Binding an arginine-rich face of a papain-like protease

This site on the papain-like protease poses a problem of chemical matching: its strands and loops mix positively charged arginines with small residues, aromatic rings and exposed backbone. An 88-residue minibinder meets it with its opening loop and first helix.

Target sequence: MDVLSLKNGNTTIDPRLDRVPQFDERSREYPIRTLVAERAPLRSAGWACPGWLNQGREGACVGFAWSHELIAKPVQVPGVNDSFARGVYREAQQLDEWPGENYSGTSVLAGAKAIVARGYMEEYRWAFGIDDVLRTLGYFGPVVIGIKWYDSMFETAPNGLLEVSEGDFGGHAILVRGVSLRARLDGHGTTTPVVRLRNSWGRDWGIDGDCYLRVTDLEKLLNDGGEACVPVTRKTGPLRSPEADPDLLREAGEID

Starting binder: MAGIEFDLNSAEDARDYLQFQLEDYEDKLEDDGGGNPEEIEERIEVIEAMLEQLDAIGFDDSEESREAFEEFMEENAEDFDELFDDDR

Co-folded model of the target and the binder:
């Protein structure tokens, strides 16, 4: 198993898995639960995401996860493609405040800053724990997450389910686009809650680019160094390519 | 066709199934290879109407809610059969 080095002393088992954790203590003052009824009943919901981005065999998962969020309801941004997603990734790398020009990776937080700088949302909030994620999915919108991605999670079961088997891993950023509280996984008598994720490995992976995690597995992943970020005041905003205005990337990085 | 599955034994089950199907059709509507947009929009409208009907049914175990769900399934049986053929 090859172990690759990333920013900030992190490692990964695959170049596509280049999400680096970055927790800012100030984020504790910006929970999503203040914007979604804290005790609202859980409910099944989904957010259409009519875009199937593919990062290929390269790092950039943070850029792709945030770009899928822009494609998804409730506020869809037109013109978001693979090139756009790589631009978000490059901007996030500049904003993550980690030095070094020849290293891979960035954080979900830096991706959020890039989306704010581009004008596609005014702020972002954090889902702390599984209930915040589920209530956000049920009432507010999709969620961008960063989680450990184990070697068992490179392929889905035929029904799209990922099995989590702890071992070697990298950090992956991915969009959670829905929750189904009463999914049947095995053809026998019980149902279980699952979340639906849009991955960035193309439509031939999983079920048309999607995979599923048991809510219990997502909870474990979130509690083990995971992050969950929610756009707030989503906008279609002017599309401004970072390649067309490199000065914007530098200016945006100094705000946060 | 592979994918997660759903029961249809209660209004809650049916809501989950229809919500899941709605998401798939909404993706297809903006997909170049998703099919005829007019047909997809018609499917979406049917699903949304069924979800609205389900919103009027209580999710409790009362006899009224169970009877309302049975009537819902009978009234929408053809639409459900069509969705099942596409799903399965």
């Amino acid at each position: 198993m090859d172990v690759l080095s990333l920013k900030n002393g992190n490692t990964t088992i695959d170049p596509r898995l280049d999400r680096v954790p970055q927790f800012d203590e100030r984020s504790r003052e910006y929970p999503i639960r203040t914007l979604v009824a804290e005790r609202a009943p859980l409910r099944s919901a989904g957010w259409a995401c009519p875009g199937w981005l593919n990062q290929g065999r390269e790092g950039a998962c943070v850029g792709f996860a945030w770009s899928h969020e822009l494609i998804a309801k409730p506020v869809q941004v037109p013109g978001v493609n693979d090139s756009f997603a790589r631009g978000v990734y490059r901007e996030a790398q500049q904003l993550d405040e980690w030095p070094g020009e020849n290293y891979s990776g960035t954080s979900v937080l830096a991706g959020a800053k890039a989306i704010v700088a581009r004008g596609y949302m005014e702020e972002y909030r954090w889902a702390f724990g599984i209930d915040d994620v589920l209530r956000t999915l049920g009432y507010f919108g999709p969620v961008v997450i960063g989680i450990k991605w184990y070697d068992s999670m490179f392929e889905t079961a035929p029904n799209g389910l990922l099995e989590v088997s702890e071992g070697d891993f990298g950090g992956h950023a991915i969009l959670v686009r829905g929750v189904s509280l009463r999914a049947r996984l095995d053809g026998h008598g019980t149902t279980t809650p699952v979340v639906r994720l849009r991955n960035s490995w193309g439509r031939d992976w999983g079920i048309d680019g999607d995979c599923y995690l048991r809510v219990t597995d997502l909870e474990k992943l979130l509690n083990d160094g995971g992050e969950a970020c929610v756009p707030v005041t989503r906008k279609t905003g002017p599309l401004r390519s970072p390649e067309a205005d490199p000065d914007l990337l530098r200016e945006a990085g100094e705000i946060d | 066709m592979a994918g997660i599955e759903f029961d249809l034994n209660s209004a809650e089950d049916a809501r989950d199934y229809l919500q899941f199907q709605l998401e798939d059709y909404e993706d297809k509507l903006e997909d170049d290879g998703g099919g005829n947009p007019e047909e997809i929009e018609e499917r979406i409208e049917v699903i949304e109407a069924m979800l609205e009907q389900l919103d009027a049914i209580g999710f409790d175990d009362s006899e009224e809610s169970r009877e309302a769900f049975e009537e819902f399934m009978e009234e929408n049986a053809e639409d459900f059969d069509e969705l099942f053929d596409d799903d399965r």

All structures are computed, and each outcome is inferred from a model's assessment of the interface, not measured. Each variant alters the working design, the best binder so far, and is compared with it.

Problem: Categorise the predicted effect on affinity of E to G at position 23, E to A at 26, D to E at 27 and E to D at 30.

Solution: Strongly affinity-reducing in the model. Binder position 23 loses its hydrogen bond to target G46 and salt bridge to R196, and position 26 its bridge to target K73. Binder E27 still pairs with target R177 and R198 but gives up the hydrogen bond to C49's backbone. These helix losses plausibly add up, and the starting design stays.

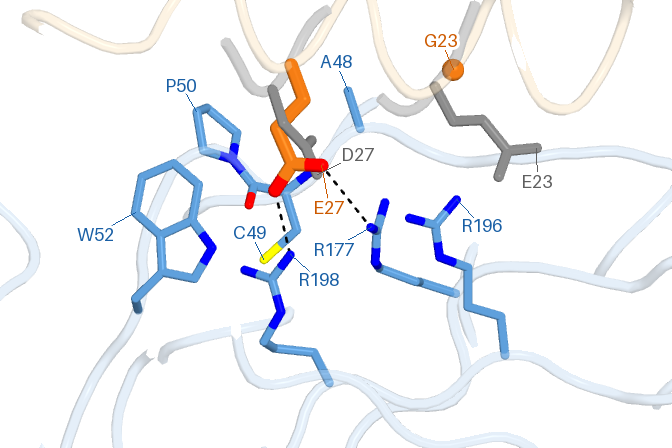
D to E at 27 and E to G at 23 near target C49, R177, R196 and R198, with old side chains gray, new ones orange and target residues blue. Throughout, dashed lines are the polar contacts of just the one model drawn; the text counts only contacts that most of the models share.

Problem: Could you say whether A to S at position 2, D to E at 13, L to A at 29 and L to F at 83 together favour binding?

Solution: They are predicted to be neutral, and are not kept. Binder position 13 loses its salt bridge to target R182, but binder D16 gains one, perhaps compensating. The other three positions have little or no target contact.

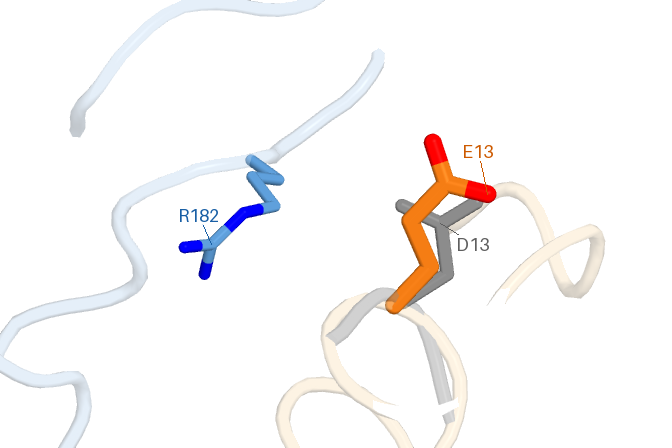
D to E at 13 beside target R182.

Problem: For binding, is D to V at position 27 an upgrade or a downgrade?

Solution: A predicted downgrade. Binder D27 bridges target R177 and R198 and hydrogen-bonds to C49's backbone. Valine rests against target A48 and W52 but can form none of those bonds, which likely explains the cost.

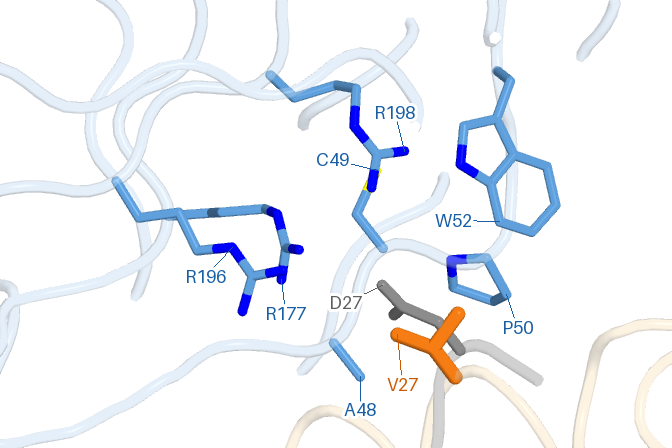
D to V at 27 among target A48, C49, W52, R177 and R198.

Problem: Do E to V at position 5, D to G at 7, D to T at 27 and E to P at 30 make the binder less effective?

Solution: Yes, it is predicted to be far less effective. The model cannot place it reliably, so its contacts are unknown. The acids that paired with target R184, R177 and R198 are gone, and proline may disturb the helix end, but no single cause is isolated.

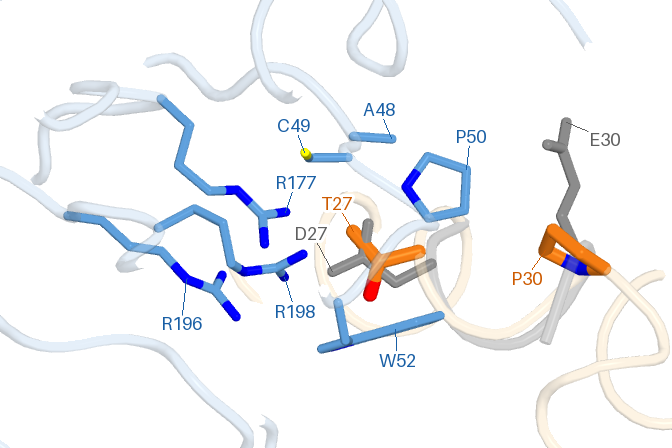
D to T at 27 and E to P at 30, laid onto the earlier pose near target P50, R177 and R198.

Problem: Is the variant with S to D at position 10, D to Q at 16, E to R at 23 and D to E at 27 a stronger binder?

Solution: No, it is modelled as much weaker, with no dependable bound arrangement. Arginine at 23 would bring positive charge near target R196, and glutamine may not reproduce the hydrogen bonds of binder D16. Both explanations are conjecture.

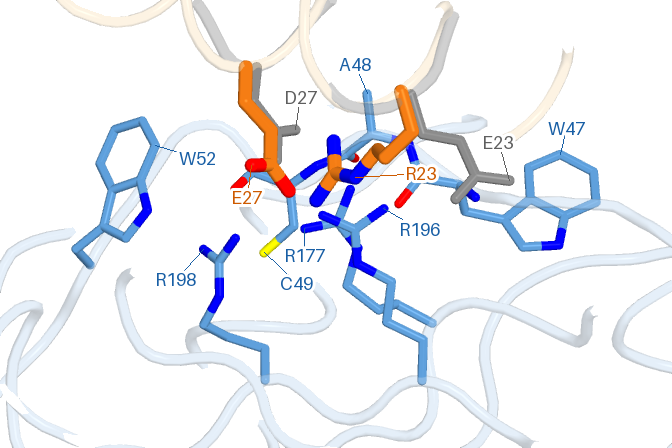
D to E at 27 and E to R at 23, laid onto the earlier pose near target R177, R196 and R198.

Problem: What is the expected binding outcome of E to M at position 23?

Solution: Probably improved binding. Glutamate's hydrogen bond to target G46 and salt bridge to R196 give way to methionine lying against G46, W47, R177 and R196. Arginines have hydrocarbon stems, so nonpolar packing may be worth more here than charge pairing. Binder D16 also gains a hydrogen bond to target S180. This variant becomes the working design.

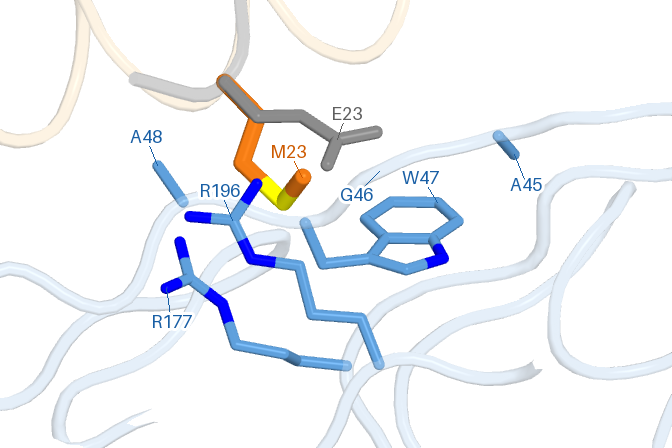
E to M at 23 among target G46, W47, R177 and R196.

Problem: How would you categorise E to R at position 5, D to N at 13, M to F at 23 and E to D at 30?

Solution: As sharply affinity-reducing, by prediction. Binder F23 touches target A45 and G46 but misses W47 and both arginines, while binder N13 lacks the salt bridge to target R182. Position 5 keeps its backbone bond to target R184, and position 30 its contact with P50. Phenylalanine cannot be blamed alone.

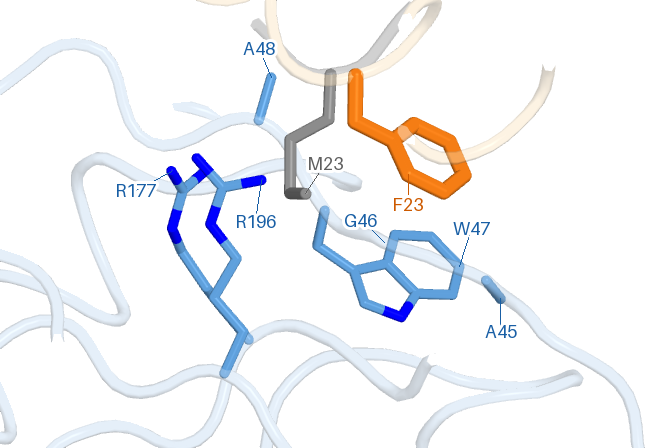
M to F at 23 near target A45, G46, W47, R177 and R196.

Problem: Is E to A at position 26 favourable for binding?

Solution: Neither favourable nor harmful, the model suggests. The salt bridge to target K73 disappears, while binder E30 gains a hydrogen bond to target Q76. The bridge seems dispensable, though the working design retains it.

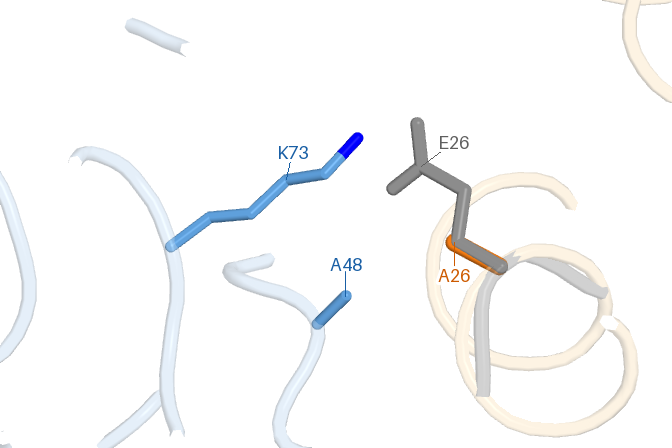
E to A at 26 beside target A48 and K73.

Problem: Is A to S at position 2 an upgrade or a downgrade?

Solution: Neither; it is a predicted sideways move and is not adopted. Alanine only grazes target P158, whereas serine's backbone hydrogen-bonds to target Y212, evidently to little benefit.

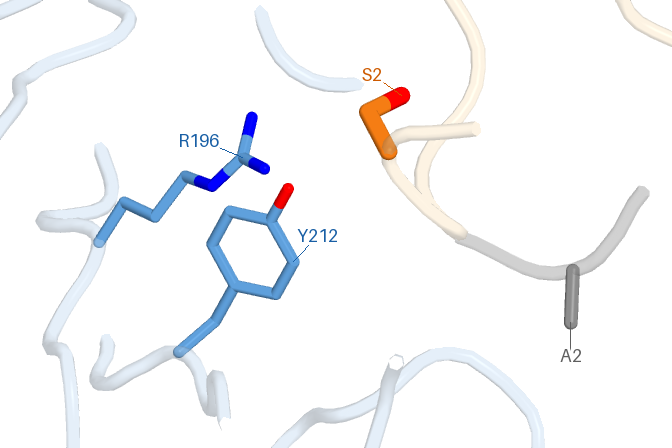
A to S at 2 near target R196 and Y212, with the old binder laid onto the new pose.

Problem: Does M to Y at position 23 render the binder less effective?

Solution: No, it is computed to be about equally effective. Tyrosine covers target G46, W47, R177 and R196 as methionine does, suggesting that a ring is acceptable when it reaches this patch. Methionine stays.

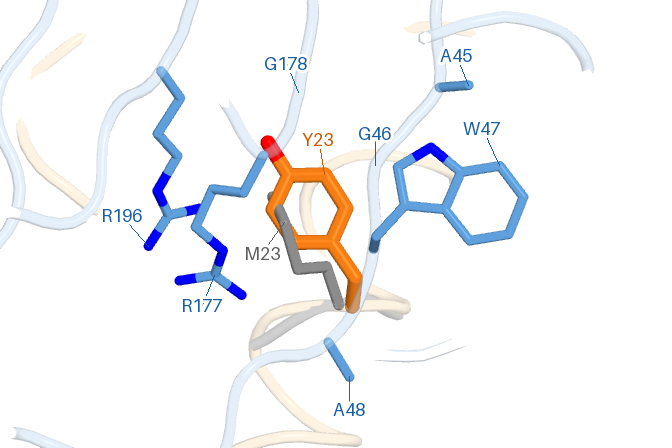
M to Y at 23 among target G46, W47, R177 and R196.

Problem: Does D to N at position 24 give a stronger binder?

Solution: No, it is predicted to bind about as well. A hydrogen bond replaces the salt bridge to target R196, so a neutral polar partner appears sufficient. Aspartate stays.

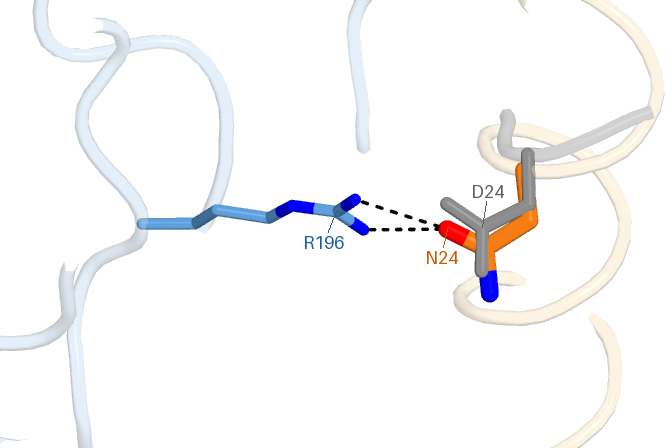
D to N at 24 beside target R196.

Problem: What binding outcome is expected from A to I at position 2, Q to I at 19, E to Q at 30 and E to A at 52?

Solution: Binding probably improves. Binder I19 extends its position's packing from target A45 to S44, and binder Q30 adds a hydrogen bond to target Q76. In the opening loop, I2 bonds through its backbone to target Y212, and I4 forms a backbone bond with target N159. Position 52 lies off the interface. Credit cannot be divided, and all four substitutions enter the working design.

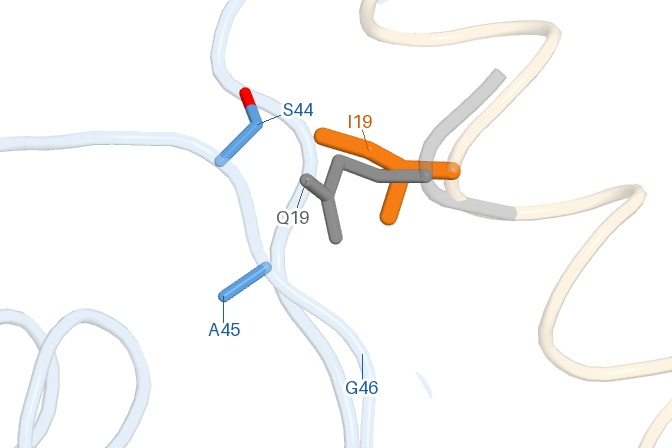
Q to I at 19 near target S44, A45 and G46.

Problem: Categorise D to W at position 16 by its effect on affinity.

Solution: Affinity-reducing, according to the model. Binder D16 hydrogen-bonds to target S44, S180 and the backbone of L181 and R182. Tryptophan leans on target S180, R182 and A183 without those bonds, and binder I4 loses target N159. Bulk seems a poor replacement for this polar network.

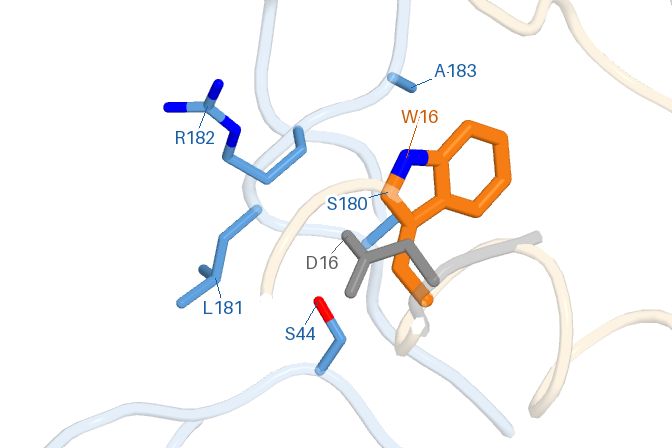
D to W at 16 among target S44, S180, L181, R182 and A183.

Problem: Could you say whether E to L at position 5, F to V at 6, E to I at 12 and D to E at 27 are favourable together?

Solution: No, they are predicted to be very unfavourable. Binder V6 loses phenylalanine's packing on target S180 and A183, I12 hardly reaches target R182, and the loop's bonds to target Y212 and N159 vanish. Binder L5 keeps its backbone bond, and E27 its salt bridges. A loosened loop may be responsible, though no substitution is isolated.

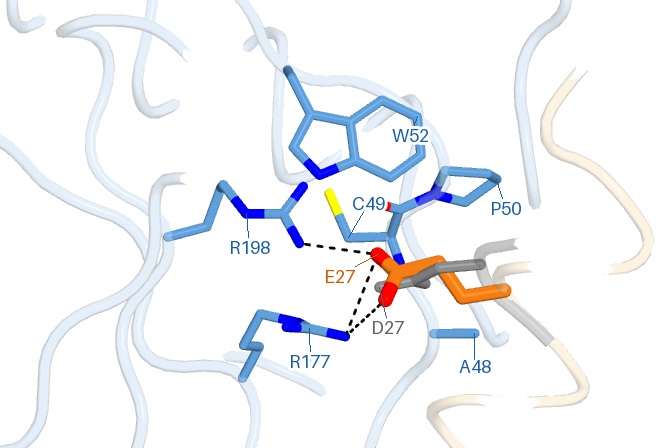
D to E at 27 among target C49, P50, W52, R177 and R198.

The best design overall has a confidently modelled interface and is predicted to bind better than the start. It carries I2, I19, M23, Q30 and A52.

Final binder: MIGIEFDLNSAEDARDYLIFQLMDYEDKLQDDGGGNPEEIEERIEVIEAMLAQLDAIGFDDSEESREAFEEFMEENAEDFDELFDDDR

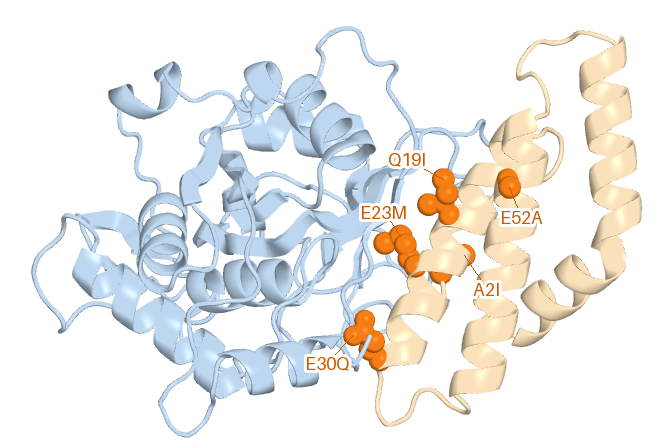
The final complex, with the target pale blue, the binder pale orange and side chains that differ from the start as orange spheres.

The predictions favour a helix with small acids at binder positions 16 and 27, the first bonding to target S44, S180 and nearby backbone, the second to R177, R198 and C49. Between them, position 23 does best with methionine or tyrosine spanning target G46, R177 and R196. Position 24 accepts a neutral polar group, and position 26 needs no charge.

Less certainly, they favour isoleucine at binder positions 2 and 19, glutamine at 30 and phenylalanine at 6, all tested only in groups. Binder F20 against target R196 and Y212, and D31 paired with target R203, remain untested.

The predictions argue against tryptophan at binder position 16 and valine at 27. Glycine, arginine or phenylalanine at 23 and glutamate at 27 also warrant caution, though each appears only alongside other substitutions.